# Antibody Fv design review: a UvrD-like helicase C-terminal domain-containing protein

Target, from Paenibacillus: MALESPNEFIVLDTFFVQGRGFVFCTTLPEEYEGKISVYNELVFDNHEKYTVIAIERARSSIGLSRNIGILIRGDLKQDKSFYYKKKFKII

Starting Fv: VH: DVKLVESGGGLVKLGGSLKLSCAASGFTFSSYDMSWVRQTPEKRLELVAVILADEIYEYYPDTVKGRFTISRDNAQNTLYLQMSSLKSEDTALYYCARSHEESPSAFAYWGQGTTLTVSS VL: DVVMTQTPLSLPVSLGDQASISCRSSQSLLSFSGNNRLHWYLQKPGQSPKLLIYKVSDRASGVPDRFSGSGSGTDFTLKISRVEAEDLGVYFCSQSLFYSSTFGGGTKLEIK

In silico complex, binder last:
């Protein structure tokens, strides 16, 4: 089983949270050592960019879940289903 | 047993700075998100800052963003809040809080609080 | 920001009464994980807040089963089936989506 790049994220699902906006669900890479800050950019392989507004973790304990939701600014440029398994980096 | 003890509060002039500390014990500190929550003289509760266990993310409401910095020392089991450019509306009782295991920012444990008074 | 509105502001009761406190949010509290991020706290006089209920209806450790929470989306309720003297104090609801917690203004439960 190949490990993902430490800075490479994969979309596992996409939600609309009423009153907040669109959320990309992903798993934090196992060796990720960076920070995620408001106004960082998600950059997809097709060069689409989204601005980070917030994140949320499914659980509070690090060892229990690496699943995170990333709230982005604005609307999606594609249908939600387009993003399944698409890769992005956070810069 | 989980124990959180805040310290460092006091009387500070407008525009001043102060650093709060929270000593944690009775749990694996590095495994939990930590927060500062304040209670105003009018008894309203307000989130001040959150820092995740692995430090990948911090949250600040707009009222304190750019003036306050949350940090943690996982080796010393200590949470910090560095405050600067203090305003009268920052006068409050400041609590250290630990998240619940199963729900982010459900504040399962609170300290006794430390009081900040900002005077002109 | 998500505004949390509690009613009533003051709730006078007799011991043994049922009490009901309403909390409404300006936006849905449903998270990407499928649960509503709505929590209840009790602050007794001179004490720090104590978590009673998290995720709408889950009781925190040591909280008696006379406390129950319900609701979804934007409308939530805390019920106390038989008020005891130790239940008196101020109740706060809170939302915690995206770590951006906001609190209701509080409901004071007091003896008539």
């Amino acid at each position: 089983m190949a490990l993902e790049s430490p800075n490479e994220f994969i979309v596992l699902d996409t939600f609309f949270v009423q009153g907040r906006g669109f959320v990309f669900c992903t798993t934090l890479p196992e060796e990720y050592e960076g920070k995620i800050s408001v106004y960082n950019e998600l950059v997809f392989d097709n060069h689409e960019k989204y601005t980070v507004i917030a994140i949320e973790r499914a659980r509070s304990s690090i060892g229990l879940s690496r699943n995170i939701g990333i709230l982005i600014r604005g609307d999606l440029k594609q249908d939600k289903s387009f993003y399944y398994k698409k890769k992005f980096k956070i810069i | 047993d989980v124990k959180l003890v805040e310290s460092g509060g006091g009387l500070v002039k407008l525009g001043g700075s102060l650093k709060l500390s929270c000593a944690a014990s009775g749990f694996t500190f590095s495994s939990y998100d930590m927060s500062w929550v304040r209670q105003t003289p009018e008894k309203r509760l307000e989130l001040v800052a959150v820092i995740l266990a692995d430090e990948i993310y911090e949250y600040y409401p707009d009222t304190v963003k750019g003036r306050f910095t949350i940090s943690r020392d996982n080796a010393q089991n200590t949470l910090y809040l560095q405050m600067s450019s203090l305003k009268s509306e920052d006068t409050a009782l400041y609590y250290c809080a630990r998240s619940h295991e199963e729900s982010p920012s459900a504040f399962a444990y609170w300290g006794q609080g430390t009081t900040l008074t900002v005077s002109s | 920001d998500v505004v949390m509105t509690q009613t009533p502001l003051s709730l006078p009761v007799s011991l043994g009464d049922q009490a009901s406190i309403s909390c409404r949010s300006s936006q849905s509290l449903l998270s990407f994980s499928g649960n509503n991020r709505l929590h209840w706290y009790l602050q007794k006089p001179g004490q720090s807040p104590k978590l009673l209920i998290y995720k709408v209806s889950d009781r925190a450790s040591g909280v008696p089963d006379r406390f129950s929470g319900s609701g979804s989306g934007t409308d939530f309720t805390l019920k106390i089936s038989r008020v005891e003297a130790e239940d008196l104090g101020v109740y706060f609801c809170s939302q915690s989506l995206f770590y951006s917690s906001t609190f209701g203004g509080g409901t004071k439960l007091e003896i008539k």

The site lay across several target strands and their adjoining loops, centred on Ala54 to Arg59. It mixed nonpolar side chains (Phe15, Val23, Ile55, Leu71) with charged ones (Arg20, Lys35, Glu56, Arg57, Arg59). All structures and binding effects described here came from prediction, not from laboratory tests.

Binder residues are marked VH or VL, and unmarked residues belong to the target. Numbering is sequential along each chain. Each round modified the working design, the best one up to that point.

## The light-chain loops and CDR-H2

In round 1, VL S33Q/N35D was predicted to benefit binding relative to the starting Fv. VL Ser33 had only grazed Ala58, whereas the longer glutamine lay against Ala58 and Arg59 and hydrogen-bonded to the Arg59 backbone. VL position 35 made no stable contact before or after, so the glutamine seemed the likelier contributor. Both substitutions were carried forward.

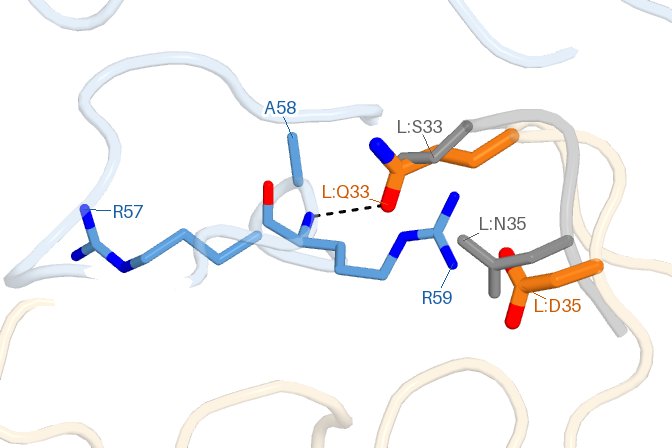
VL S33Q/N35D beside Arg57, Ala58 and Arg59, with old side chains in gray, new ones in orange and target residues in blue. The close-ups each come from a single predicted structure, whose polar contacts are dashed; the text counts only contacts that most of the models share.

For round 2's VL F98G/S100V variant, binding was expected to be far weaker than the working design's. VL Phe98 had nestled among Arg20, Val23, Ala54, Ile55, Glu56 and Leu71. Glycine kept the backbone hydrogen bond to Glu56 but none of the packing, probably leaving a partly hydrophobic pocket empty. VL Val100 lost the serine's faint contact with Arg20.

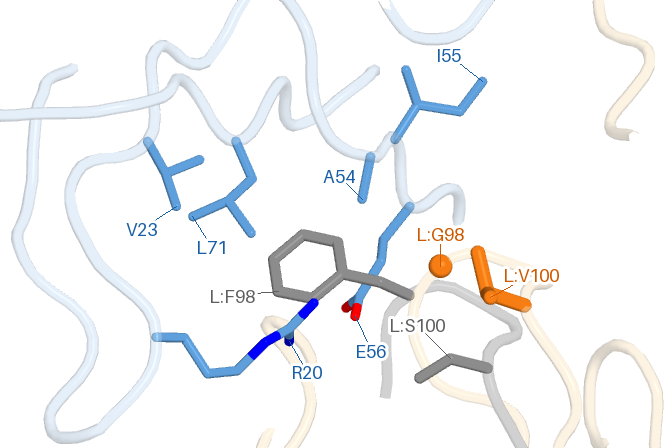
VL F98G/S100V with Arg20, Val23, Ala54, Ile55, Glu56 and Leu71.

With VH I56K/VL Q33E in round 3, the binder was expected to bind much less tightly. The lysine preserved the isoleucine's Leu28 contact and backbone pairing with Ile36, and also reached Tyr32. The glutamate still met Ala58 but lost its hold on Arg59. Either that loss or the cost of placing a charge against nonpolar Leu28 could have been responsible.

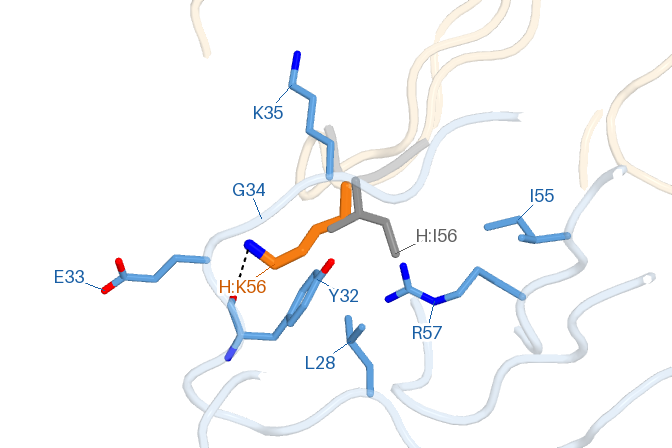
VH I56K near Leu28, Tyr32 and Lys35.

Round 4 built VH Y57I/VL L97W from the working design, and it was predicted to be by far the weaker binder. VH Tyr57 had rested on Ala54 and Ile55, and VL Leu97 on Arg20. The variant could not be placed reliably on the target, so there were no new contacts to interpret.

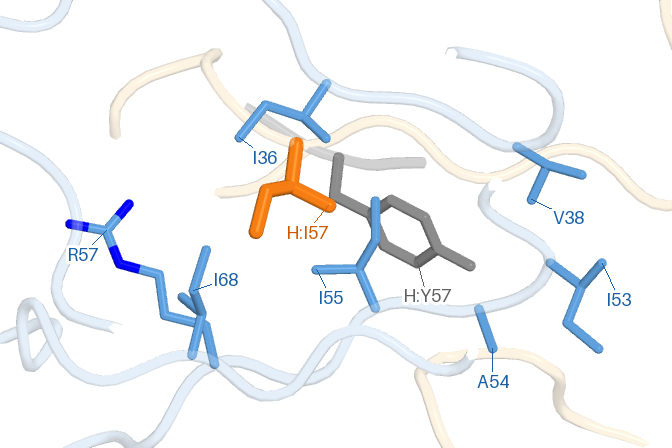
VH Y57I with Ile36, Ala54 and Ile55.

## Around Glu56 and Arg57

In round 5, VH S31D/VL R37L was predicted to be neutral for binding, and it was not kept. VH Asp31 lost a marginal contact with Leu64, while VL Leu37 gave up the arginine's salt bridge to Glu56. That bridge appeared dispensable, perhaps because pairing charges often barely repays the cost of removing their water.

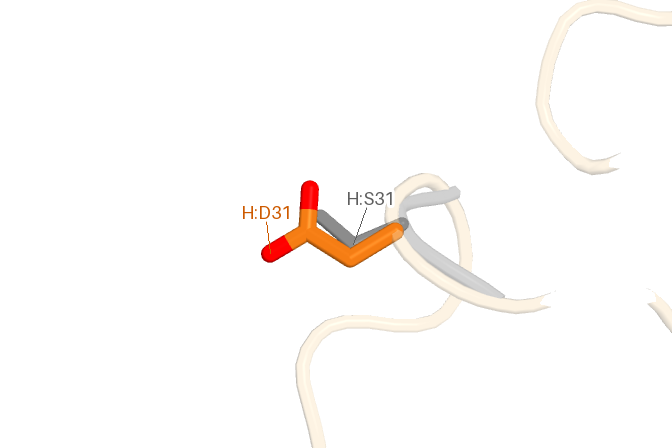
VH S31D, with no target residue close enough to be drawn.

For round 6's VL R37I/F98L variant, expected binding was far weaker than the working design's. The Glu56 salt bridge disappeared again, but since that had been tolerated before, VL Leu98 was the likelier cause. It kept part of the ring's packing but lost Val23, Ile55 and the backbone hydrogen bond to Glu56. Hydrophobicity alone seemed insufficient for this pocket.

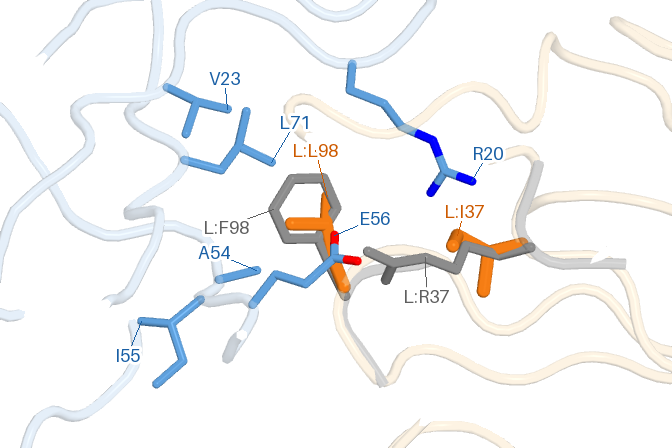
VL R37I/F98L with Arg20, Val23, Ile55, Glu56 and Leu71.

With VH D54S/VL Y99S in round 7, the Fv was expected to bind much less tightly. VH Ser54 lacked the aspartate's salt bridge to Arg57 and its contact with Leu64. VL Tyr99 had covered Ile55 and Glu56 and bonded to the Arg57 backbone, whereas serine offered only a hydrogen bond to the Ile55 backbone. New salt bridges elsewhere, to Arg57 and Arg59, apparently did not compensate.

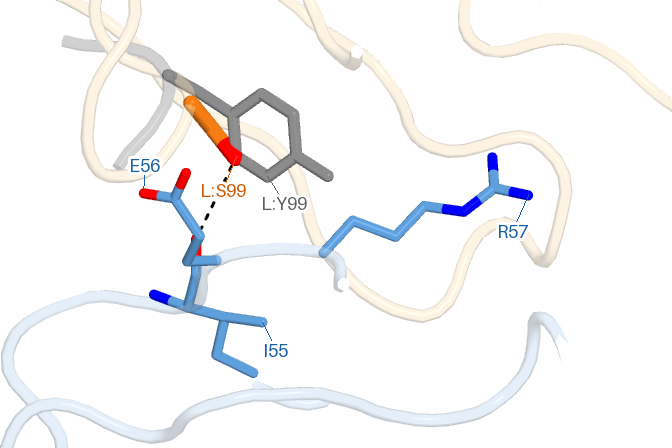
VL Y99S alongside Ile55, Glu56 and Arg57.

## The Leu64 flank and the Val23 pocket

Round 8 produced VH L52W/A53V, computed to be a weaker binder than the working design. The tryptophan pressed against Ile55, Arg57 and Ile68, where leucine had made only glancing contact, and valine retained the alanine's contact with Leu64. However, VH Asp54 left Leu64, and VL Tyr99 lost contacts with Ile55 and Arg57. The added bulk may have shifted its neighbours more than it improved the fit.

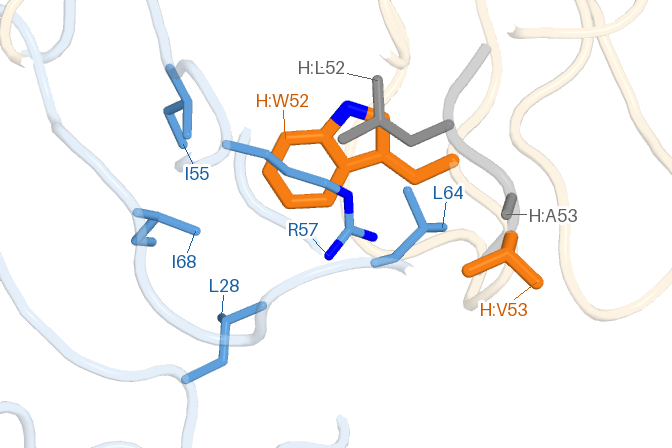
VH L52W/A53V among Ile55, Arg57, Leu64 and Ile68.

In round 9, VL Q33L/F98Y was predicted to be detrimental to binding. VL Leu33 stayed on Ala58, but its nonpolar side chain could not hydrogen-bond to Arg59. VL Tyr98 reproduced the phenylalanine's contacts except the one with Val23. The missing bond, a poorly accommodated hydroxyl, or both could have accounted for the decline.

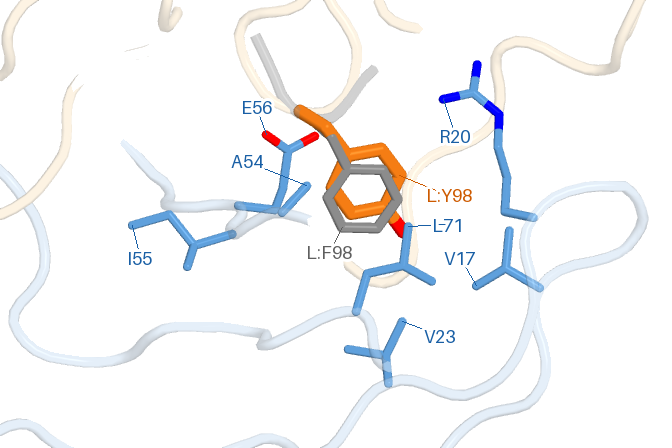
VL F98Y with Val17, Arg20, Val23, Glu56 and Leu71.

For round 10's VH A53K/VL S100I variant, binding was expected to be weaker than the working design's. The lysine still touched Leu64, as alanine had, but brought a positive charge close to Arg57, which suggested repulsion. VL Ile100 merely exchanged a slight contact with Arg20 for one with Ala54.

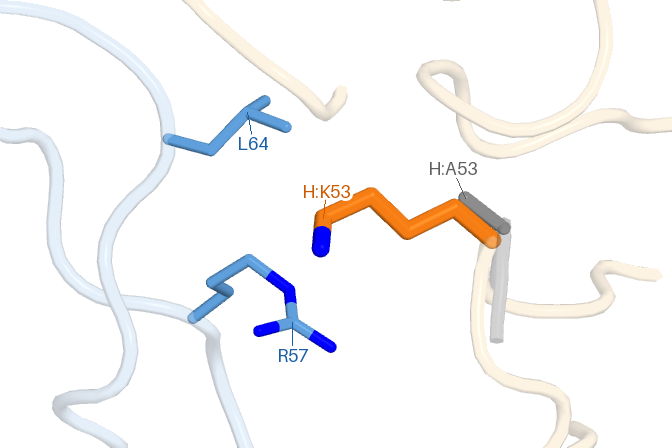
VH A53K next to Arg57 and Leu64.

With VH A53R/D54L in round 11, the binder was expected to bind less tightly. VH Arg53 kept the Leu64 contact but sat near Arg57 and Arg66, while VH Leu54 removed the aspartate's salt bridge to Arg57. As in the previous round, making this loop more positive seemed a poor match for a basic surface.

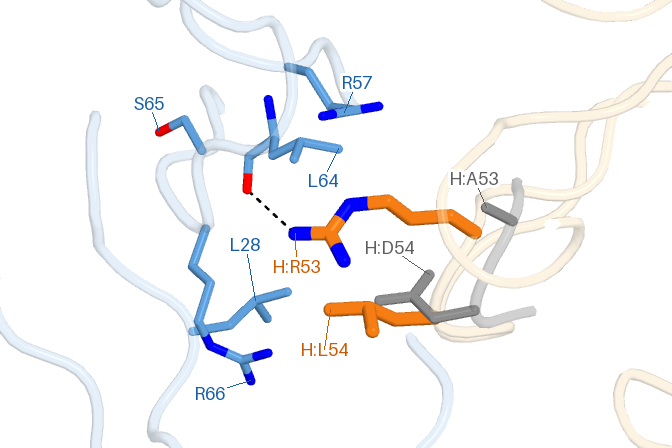
VH A53R/D54L with Leu28, Arg57, Leu64 and Arg66.

## The Arg59 loop, CDR-H3 and CDR-L1

In round 12, VH S31P/VL K55Y was predicted to be neutral for binding, and it was not adopted. VH Pro31 skimmed Leu64, as serine had. VL Tyr55 replaced a positive charge near Arg59 with a ring lying against it. That looked favorable, but it may have been offset by VL Tyr99 losing contacts with Ile55 and Arg57.

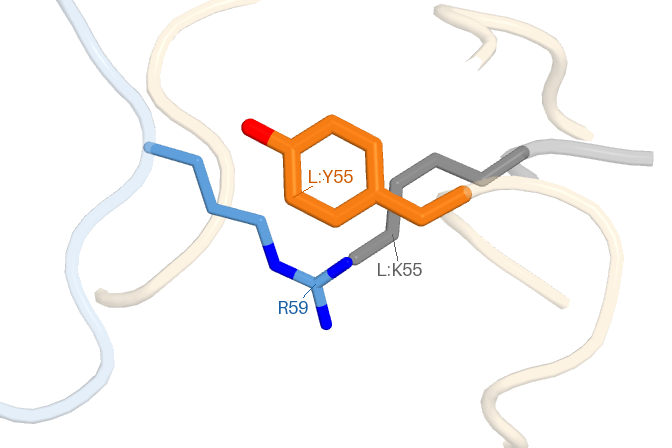
VL K55Y beside Arg59.

Round 13 introduced VH P104G/VL L29V, giving a variant predicted to be the stronger binder. VH Pro104 had only brushed Arg57, and neither new residue contacted the target consistently, so any effect was probably indirect. VH Glu101 now lay against Arg57 and Arg59, and VL Phe32 reached Ala58. Glycine's flexibility may have let CDR-H3 settle, or valine may have adjusted CDR-L1. Both substitutions joined the working design.

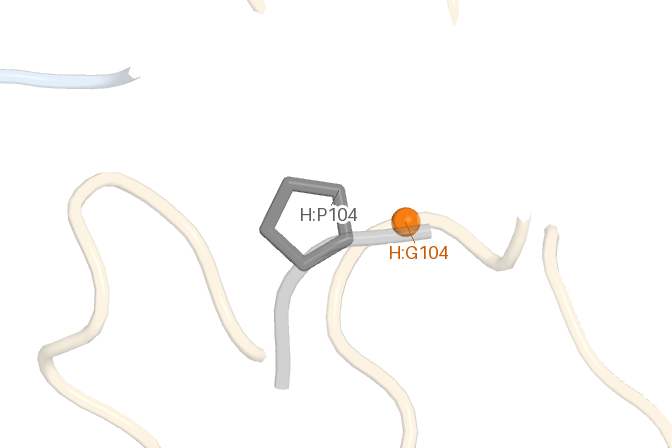
VH P104G, with the old binder laid onto the new pose and no target residue close enough to be drawn.

For round 14's VL F32K/Q33Y variant, binding was expected to be far weaker than the working design's. VL Phe32 had spread over Phe15, Val23, Glu56, Ala58 and Gly69, whereas lysine reached only Phe15 and Cys25, and its charge probably suited this mostly nonpolar patch poorly. VL Tyr33 leaned on Arg57 and Ala58 but lost the hydrogen bond to Arg59. VH Glu101 also lost its new contacts.

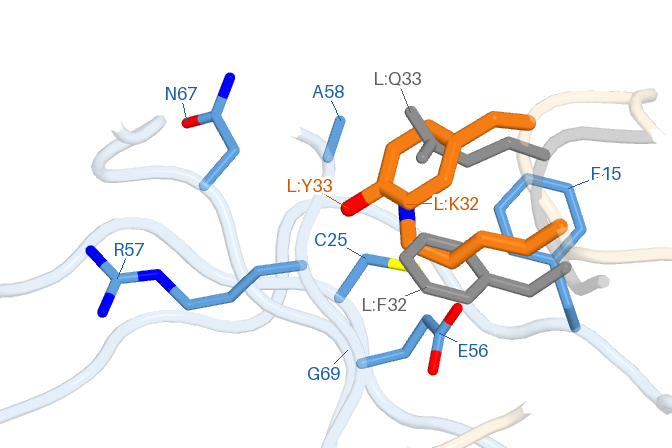
VL F32K/Q33Y with Phe15, Cys25, Arg57, Ala58 and Gly69.

## The Lys35 edge and CDR-L3

With VH Y57T/E58F in round 15, the Fv was expected to bind much less tightly. The substitutions removed the ring covering Ala54 and Ile55 and the carboxylate paired with Lys35. No trustworthy binding arrangement emerged, as in round 4. Both rounds replaced VH Tyr57, which hinted at an anchoring role, though neither isolated it.

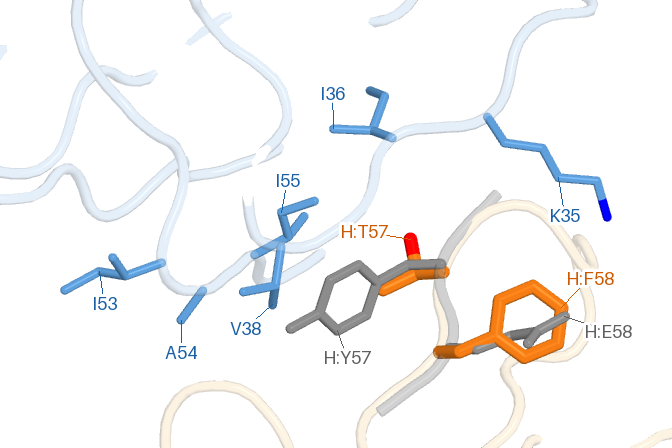
VH Y57T/E58F with Lys35, Ile36, Ala54 and Ile55.

Round 16 derived VH E55G/VL S96A from the working design, and it was modelled as much the weaker binder. VH Gly55 lost the glutamate's backbone hydrogen bond to Lys35, while VL Ala96, like serine, scarcely met Glu56. VH Glu101 also left Arg57 and Arg59. Glycine may have loosened CDR-H2, but the local contacts did not fully explain so large a drop.

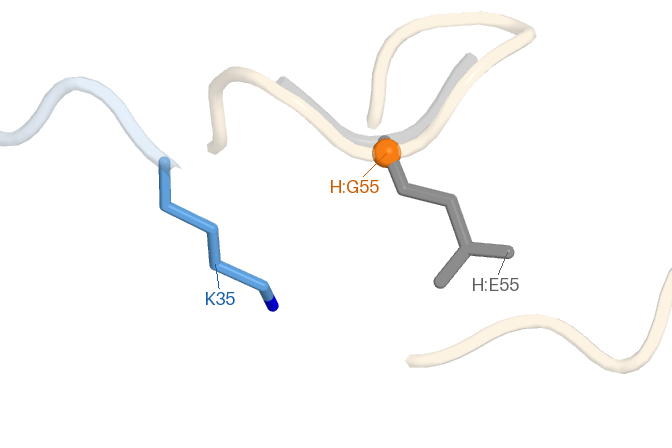
VH E55G near Lys35.

In round 17, VL L97R/Y99H was predicted to be detrimental to binding. VL Arg97 traded the leucine's contact with Arg20 for a salt bridge to Glu56. VL His99 only skirted Ile55, Glu56 and Arg57, where tyrosine had packed and hydrogen-bonded. The new charge pair apparently did not repay these losses.

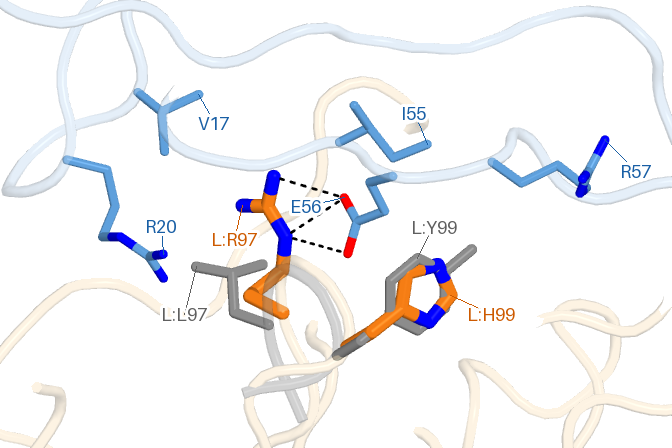
VL L97R/Y99H with Arg20, Ile55, Glu56 and Arg57.

## The interface as a whole

The best design came from round 13 and combined VH P104G with VL L29V/S33Q/N35D. It was predicted to bind far better than the starting Fv, and its interface was modelled with confidence. In that model, VL Asp35 formed a salt bridge with Arg59.

Final Fv: VH: DVKLVESGGGLVKLGGSLKLSCAASGFTFSSYDMSWVRQTPEKRLELVAVILADEIYEYYPDTVKGRFTISRDNAQNTLYLQMSSLKSEDTALYYCARSHEESGSAFAYWGQGTTLTVSS VL: DVVMTQTPLSLPVSLGDQASISCRSSQSVLSFQGDNRLHWYLQKPGQSPKLLIYKVSDRASGVPDRFSGSGSGTDFTLKISRVEAEDLGVYFCSQSLFYSSTFGGGTKLEIK

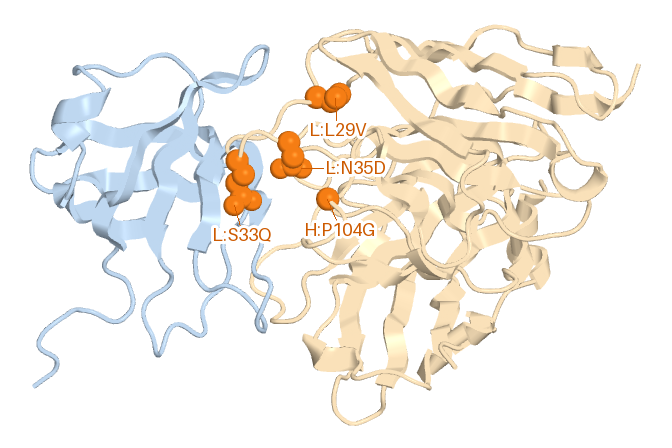
The whole final complex, with the target in pale blue, the binder in pale orange and side chains that differ from the start as orange spheres.

The predictions favored aromatic side chains around the target's Ala54 to Arg57 strand: phenylalanine at VL 32 and VL 98, and tyrosine at VH 57 and VL 99. Around that core, they favored a hydrogen-bonding glutamine at VL 33, a nonpolar isoleucine at VH 56, and acidic residues facing basic ones, notably VH Asp54 at Arg57 and VH Glu58 at Lys35. Glycine at VH 104 with valine at VL 29 appeared to help indirectly, while VH 31, VL 37 and VL 55 tolerated some change.

The predictions disfavored shrinking the core aromatics, adding bulk at VH 52 and VH 53, placing glycine at VH 55, and introducing positive charge at VH 53, VH 56 or VL 32. Because every round paired two substitutions, each of these single-position preferences remained an inference.